The target is a peptidase, or possibly a single domain of one. The binder is a nanobody of 115 residues, and it meets a largely helical patch of the target bordered by loops. All structures and binding outcomes here come from computation, and none is a measurement.

Target sequence: MIASFRHKGLKKLYEQGDRSKIAADYADKIERILARLDQAADPADMDLPGYRLHGLKGDLKGFWSVTVSGNWRIIFRFDDGHADDVDLIDYH

Starting nanobody: QVQLQESGGGLVQAGGSLRLSCAVSGIISIIRVMYWYRQAPGKQRELVAIIDRYSNTEYADSAKGRFTISRDNTKNTVYLQMDNLKPEDTAVYYCNAAVFPRSYWGQGTQVTVSS

Residues are numbered sequentially along each chain, without an antibody numbering scheme. The target's helices offer charged side chains (Asp28, Glu31, Arg32, Arg36, Asp38), along with Tyr14, Leu34, Ala35 and Gln39. Its loops add Arg19, Leu48 and Tyr51. Each candidate makes one or two replacements in the baseline, the best design so far, which at first is the starting nanobody.

## Candidate 1: positions 35 and 56

What happens with Y35K/N56M, in CDR1 and CDR2?

Prediction: Computed binding goes down sharply, and no reliable pose emerges. In the baseline, the binder's Tyr35 lies against target Ala35 and Gln39 and hydrogen-bonds to the Ala35 backbone. Its Asn56 bonds to target Asp28 and rests on target Arg32. Lysine trades a ring for a charge, and methionine cannot donate a hydrogen bond, so either could be responsible.

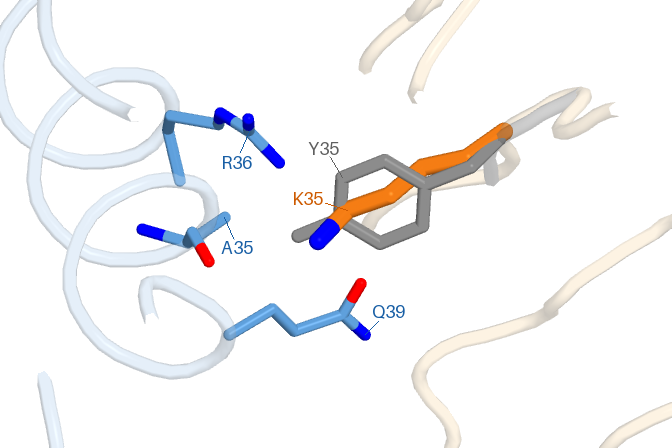
Y35K laid over the baseline pose near target Ala35, Arg36 and Gln39, with the old side chain gray, the new one orange and target residues blue. The close-ups each come from a single predicted structure, whose polar contacts are dashed; only those that persist from model to model count as bonds in the text.

## Candidate 2: positions 33 and 50

How does the nanobody respond to V33Y/I50Q?

Prediction: It falls far behind, with no dependable placement on the target. Val33 in CDR1 had packed against target Ala35, and Ile50 in CDR2 against target Arg36. Tyrosine may crowd the helix, or glutamine may be too polar for its surroundings, but the pair cannot separate these possibilities.

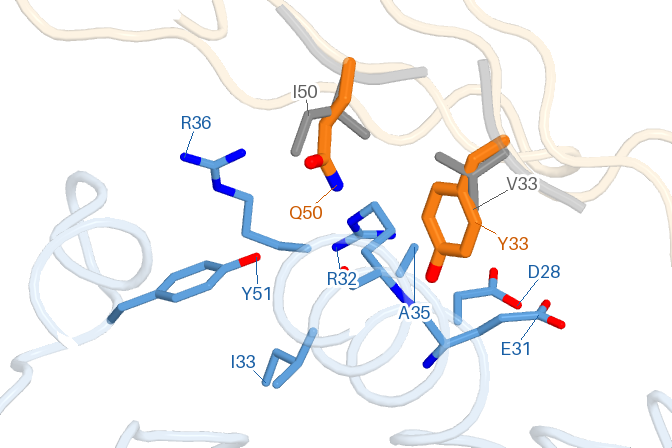
V33Y/I50Q laid over the baseline pose, with target residues including Arg32, Ala35 and Arg36.

## Candidate 3: positions 56 and 100

What does N56S/F100Y do?

Prediction: Computed binding drops steeply, and the pose becomes uncertain. Serine is shorter than the asparagine that reached target Asp28. In CDR3, tyrosine adds a hydroxyl to the ring that had nestled against target Tyr14, Ala35 and Asp38. This candidate alone cannot assign the loss to either.

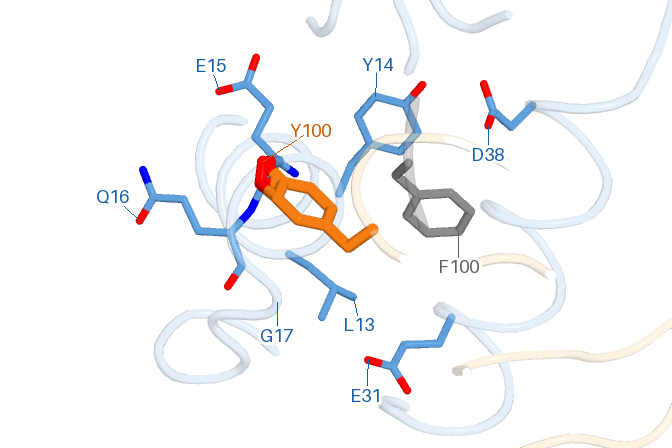
F100Y, with target residues including Tyr14, Glu31 and Asp38.

## Candidate 4: position 35

Does Y35E, an acid in place of the ring, suit this site?

Prediction: The candidate comes out far behind and yields no trustworthy pose. Target Arg36 is nearby, but the binder's Tyr35 works by covering target Ala35 and Gln39. Glutamate probably covers them poorly, and its charge is costly to shield from water.

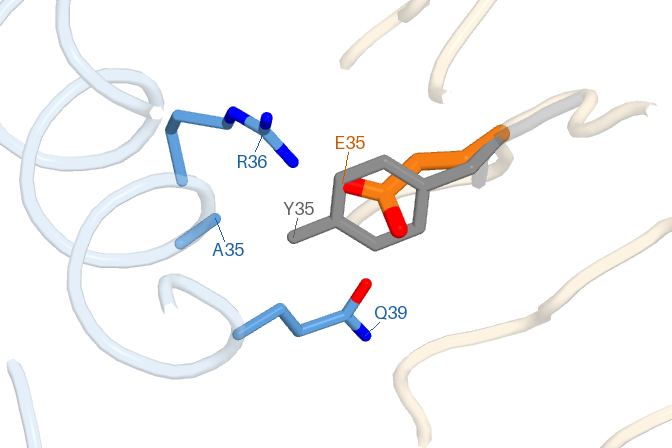
Y35E laid over the baseline pose beside target Ala35, Arg36 and Gln39.

## Candidate 5: position 100

What about F100Y on its own?

Prediction: Again computed binding goes down a long way, without a credible pose. One added hydroxyl is enough for a large loss, so Candidate 3's result need not involve Ser56. The space beside target Tyr14 and Ala35 may lack room for that hydroxyl, or a suitably placed partner.

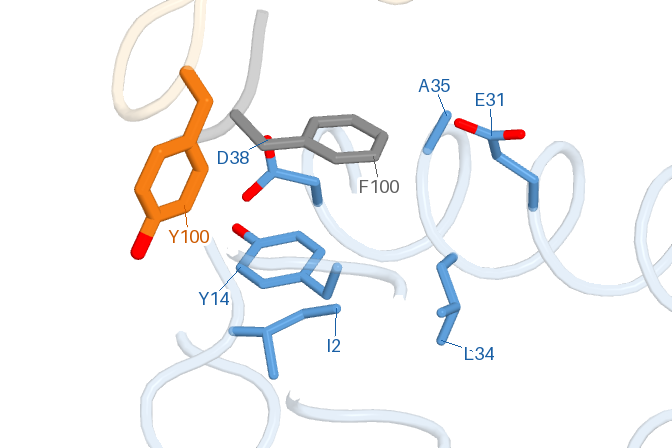
F100Y, with target residues including Tyr14, Leu34, Ala35 and Asp38.

## Candidate 6: positions 32 and 54

Where does R32K/Y54S, in CDR1 and CDR2, leave the design?

Prediction: Computed binding goes up, and both replacements enter the baseline. The binder's Arg32 had a salt bridge to target Glu31 and hydrogen bonds to the backbone of Leu13 and Tyr14, whereas lysine only grazes Gly17 and Glu31. Tyr54 had leaned on target Arg19 and Asp28, and serine instead hydrogen-bonds to Asp28.

Elsewhere, the binder's Val33 now meets target Arg32, its Tyr35 bonds to the Arg36 backbone, and its Phe100 reaches Leu34, while Asn56 stops packing on target Arg32. The nanobody seems to settle a little differently, though neither replacement can take the credit from this comparison.

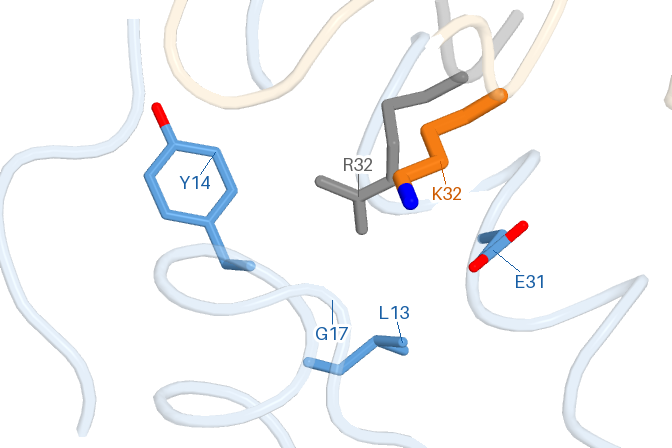
R32K near target Leu13, Tyr14, Gly17 and Glu31.

## Candidate 7: positions 58 and 103

What follows from E58G/S103N?

Prediction: A large fall in computed binding, with no settled pose. Glu58 in CDR2 forms a salt bridge with target Arg32, hydrogen-bonds to Tyr51 and packs against both, and glycine can do none of this. Ser103 in CDR3 only brushes target Gln39. Losing Glu58 is therefore the likelier cause, although it is not tested alone.

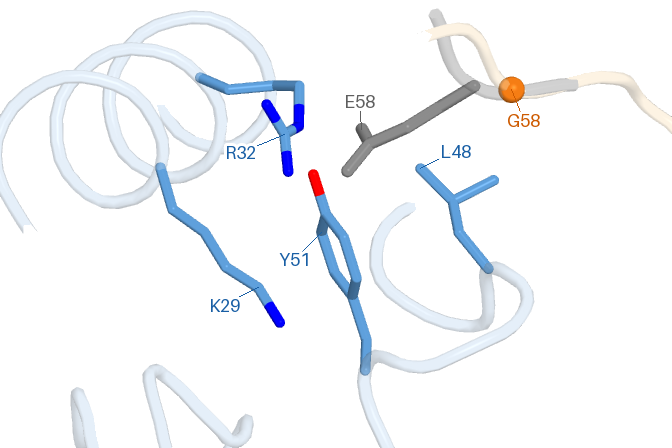
E58G near target Lys29, Arg32, Leu48 and Tyr51.

## Candidate 8: position 54

What if S54Y restores the original tyrosine while the binder keeps Lys32?

Prediction: This comes out well behind the baseline. The ring rests against target Asp28, but serine's hydrogen bond is gone, and the binder's Tyr35 loses its packing on Gln39. With Lys32 present, serine clearly matters, probably because its short side chain places a hydroxyl right at the carboxylate.

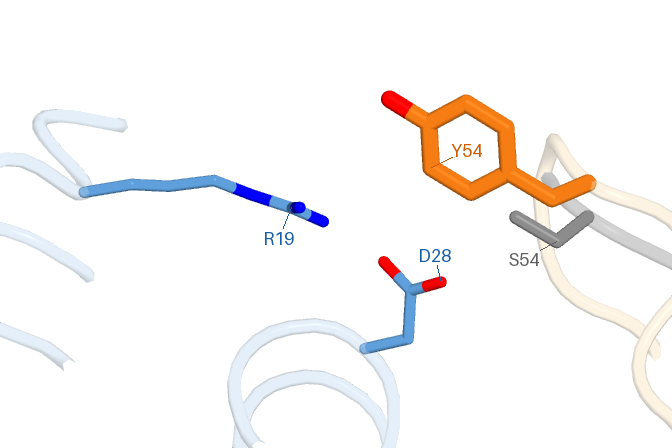
S54Y beside target Arg19 and Asp28.

## Candidate 9: position 35

How does Y35R fare?

Prediction: Computed binding goes down heavily, and the nanobody cannot be placed with confidence. The binder's tyrosine had bonded to the backbone of target Ala35 and Arg36 while covering Ala35 and Gln39. Arginine can donate hydrogen bonds too, but like glutamate it brings charge to a spot that seems to prefer a neutral ring.

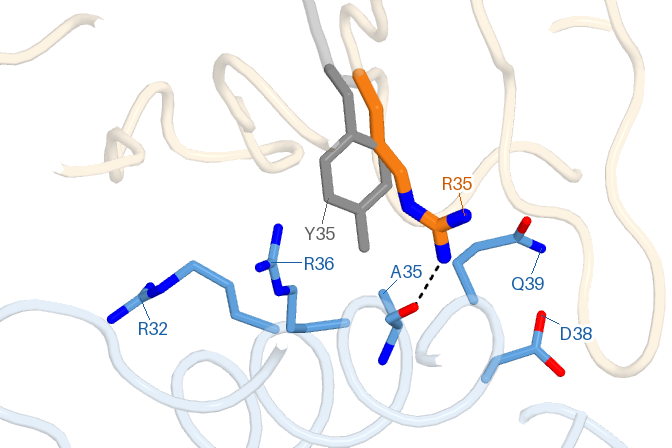
Y35R, with target residues including Ala35, Arg36 and Gln39.

## Candidate 10: position 96

What comes of N96Y in CDR3?

Prediction: The candidate comes out behind. Tyrosine keeps asparagine's hydrogen bond to target Gln39 and adds packing there, while the binder's Trp105 reaches Gln39 and its Pro101 reaches Glu15. However, the binder's Tyr35 loses its packing on Gln39 and its bond to the Ala35 backbone, and framework Tyr37 loses its bond to Gln39. The larger ring apparently gains contacts at its neighbors' expense.

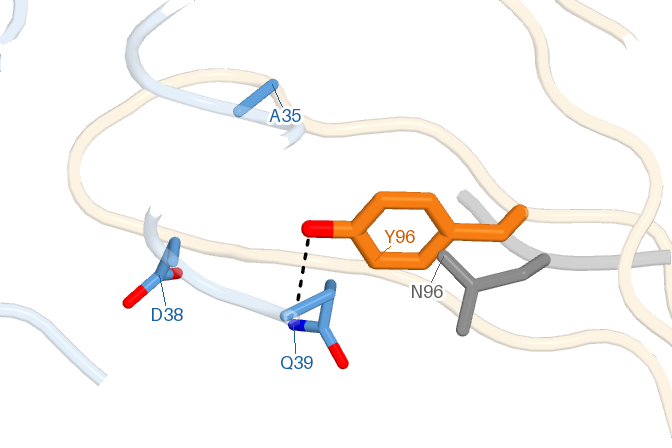
N96Y near target Ala35, Asp38 and Gln39.

## Candidate 11: position 100

Is methionine a match for phenylalanine in F100M?

Prediction: Computed binding rises, and Met100 is carried forward. Both side chains pack against target Tyr14, Leu34 and Ala35, so the contacts do not explain the gain. A flexible nonpolar chain may fit this hollow more comfortably than a rigid ring, which would also agree with the tyrosine result.

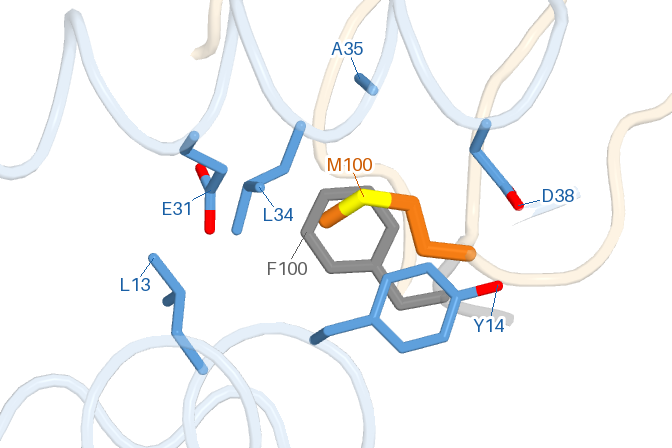
F100M, with target residues including Tyr14, Leu34 and Ala35.

## Candidate 12: positions 54 and 56

What is the effect of S54K/N56R, two positive charges in CDR2?

Prediction: Computed binding goes down by a wide margin. Both new side chains form salt bridges with target Asp28, replacing the hydrogen bonds from Ser54 and Asn56. Yet the binder's Arg56 also presses against target Arg32, a like charge. Repulsion or extra bulk could outweigh the bridges, and the share of each replacement is unknown.

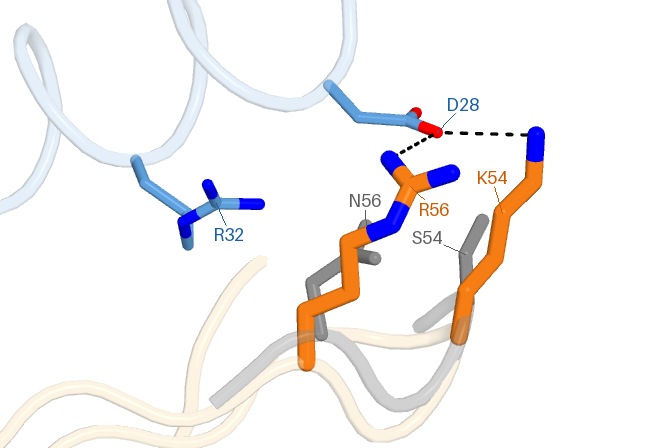
S54K/N56R beside target Asp28 and Arg32.

## Candidate 13: position 56

What does trimming the side chain with N56A do?

Prediction: It puts the design behind the baseline. Alanine cannot bond to target Asp28 and makes only faint contact with target Arg32. The binder's Ser54 also loses its bond to Asp28, suggesting that Asn56 helps hold this part of the loop in place.

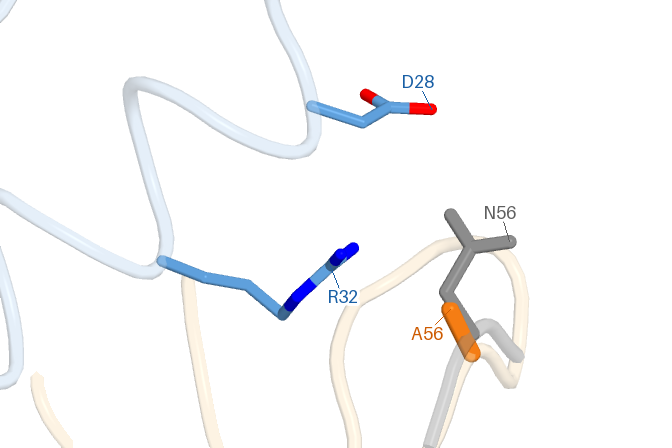
N56A beside target Asp28 and Arg32.

## Candidate 14: position 35

How does Y35F, which removes only a hydroxyl, compare?

Prediction: It comes out ahead and becomes the baseline. The hydrogen bonds to the backbone of target Ala35 and Arg36 disappear, while the ring packs against Ala35, Arg36 and Gln39. Those bonds may never have repaid the cost of taking the hydroxyl out of water. The ring appears to be what this position needs.

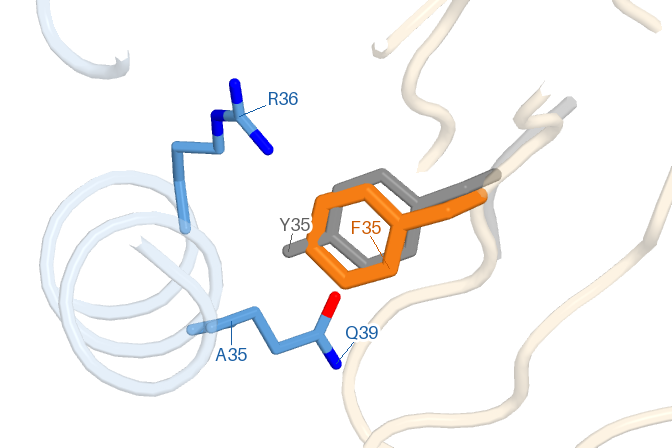
Y35F against target Ala35, Arg36 and Gln39.

## Candidate 15: position 50

What happens when I50K puts a lysine in CDR2?

Prediction: Computed binding falls a long way, and no convincing pose is found. The binder's Ile50 by now makes only light contact with target Arg32, Leu48 and Tyr51, so little direct packing is at stake. More plausibly, a positive charge sits badly near the target's Arg32 and Arg36.

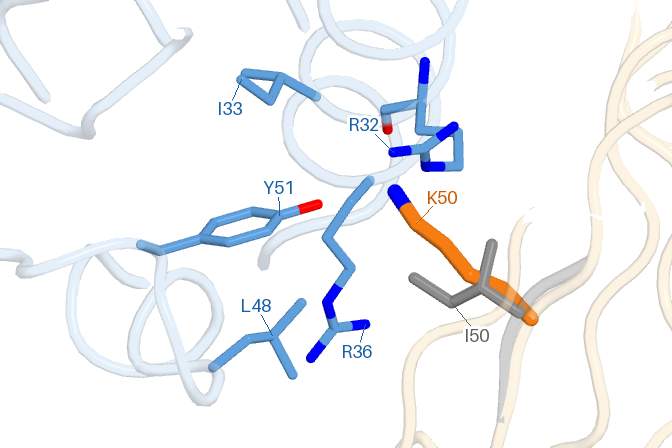
I50K laid over the baseline pose, with target residues including Arg32, Arg36, Leu48 and Tyr51.

## Candidate 16: position 35

In this updated baseline, what does F35R give?

Prediction: The candidate lands far behind, without a reliable pose. Arginine replaces the ring that covered target Ala35, Arg36 and Gln39. The result echoes Y35R and supports the inference that charge is unwelcome here.

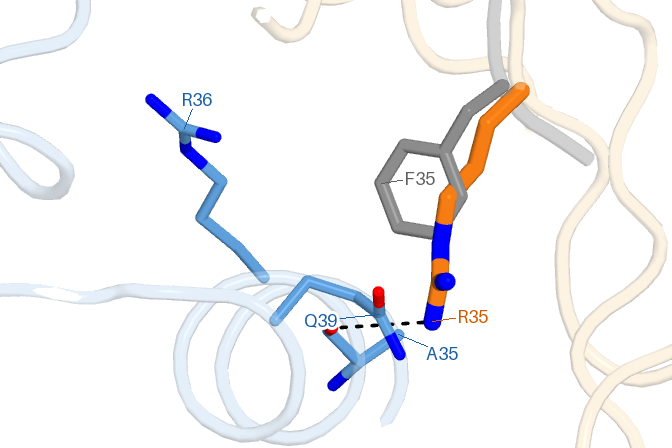
F35R near target Ala35, Arg36 and Gln39.

## What the target wants

The best design is Candidate 14, which carries R32K/Y35F/Y54S/F100M. It comes out far ahead of the starting nanobody in the prediction, and its interface is modelled with confidence.

Final nanobody: QVQLQESGGGLVQAGGSLRLSCAVSGIISIIKVMFWYRQAPGKQRELVAIIDRSSNTEYADSAKGRFTISRDNTKNTVYLQMDNLKPEDTAVYYCNAAVMPRSYWGQGTQVTVSS

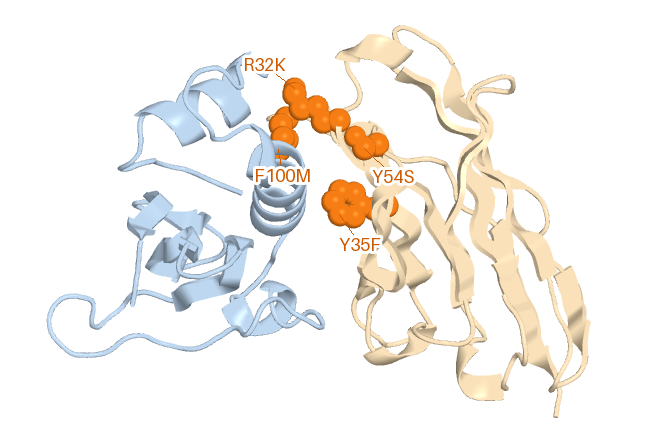
The final complex, with the target pale blue, the binder pale orange and side chains that differ from the start shown as orange spheres.

The predictions favor a nonpolar center around target Ala35. The binder supplies it with phenylalanine at 35, flexible methionine at 100 reaching target Tyr14 and Leu34, and the retained Val33. Beside this center, the binder's Tyr37 and compact Asn96 hydrogen-bond to target Gln39, and its Leu47 packs on Arg36 and Leu48.

Facing target Asp28, they favor small, neutral hydrogen-bonding side chains: serine at 54 and asparagine at 56, although the final model shows only the serine's bond. The binder's Asp52 and Glu58 pair with target Arg32, and its Arg53 pairs with Glu31. These salt bridges look worth keeping, but none is tested in isolation, nor is the benefit of the binder's Lys32.

On the binder, the predictions argue against charge at 35, lysine at 50, tyrosine at 54, 96 or 100, alanine at 56, and long positive side chains at 54 and 56 together. At this site, an added hydrogen bond or salt bridge seems to count for less than a side chain that fits and leaves its neighbors' contacts intact.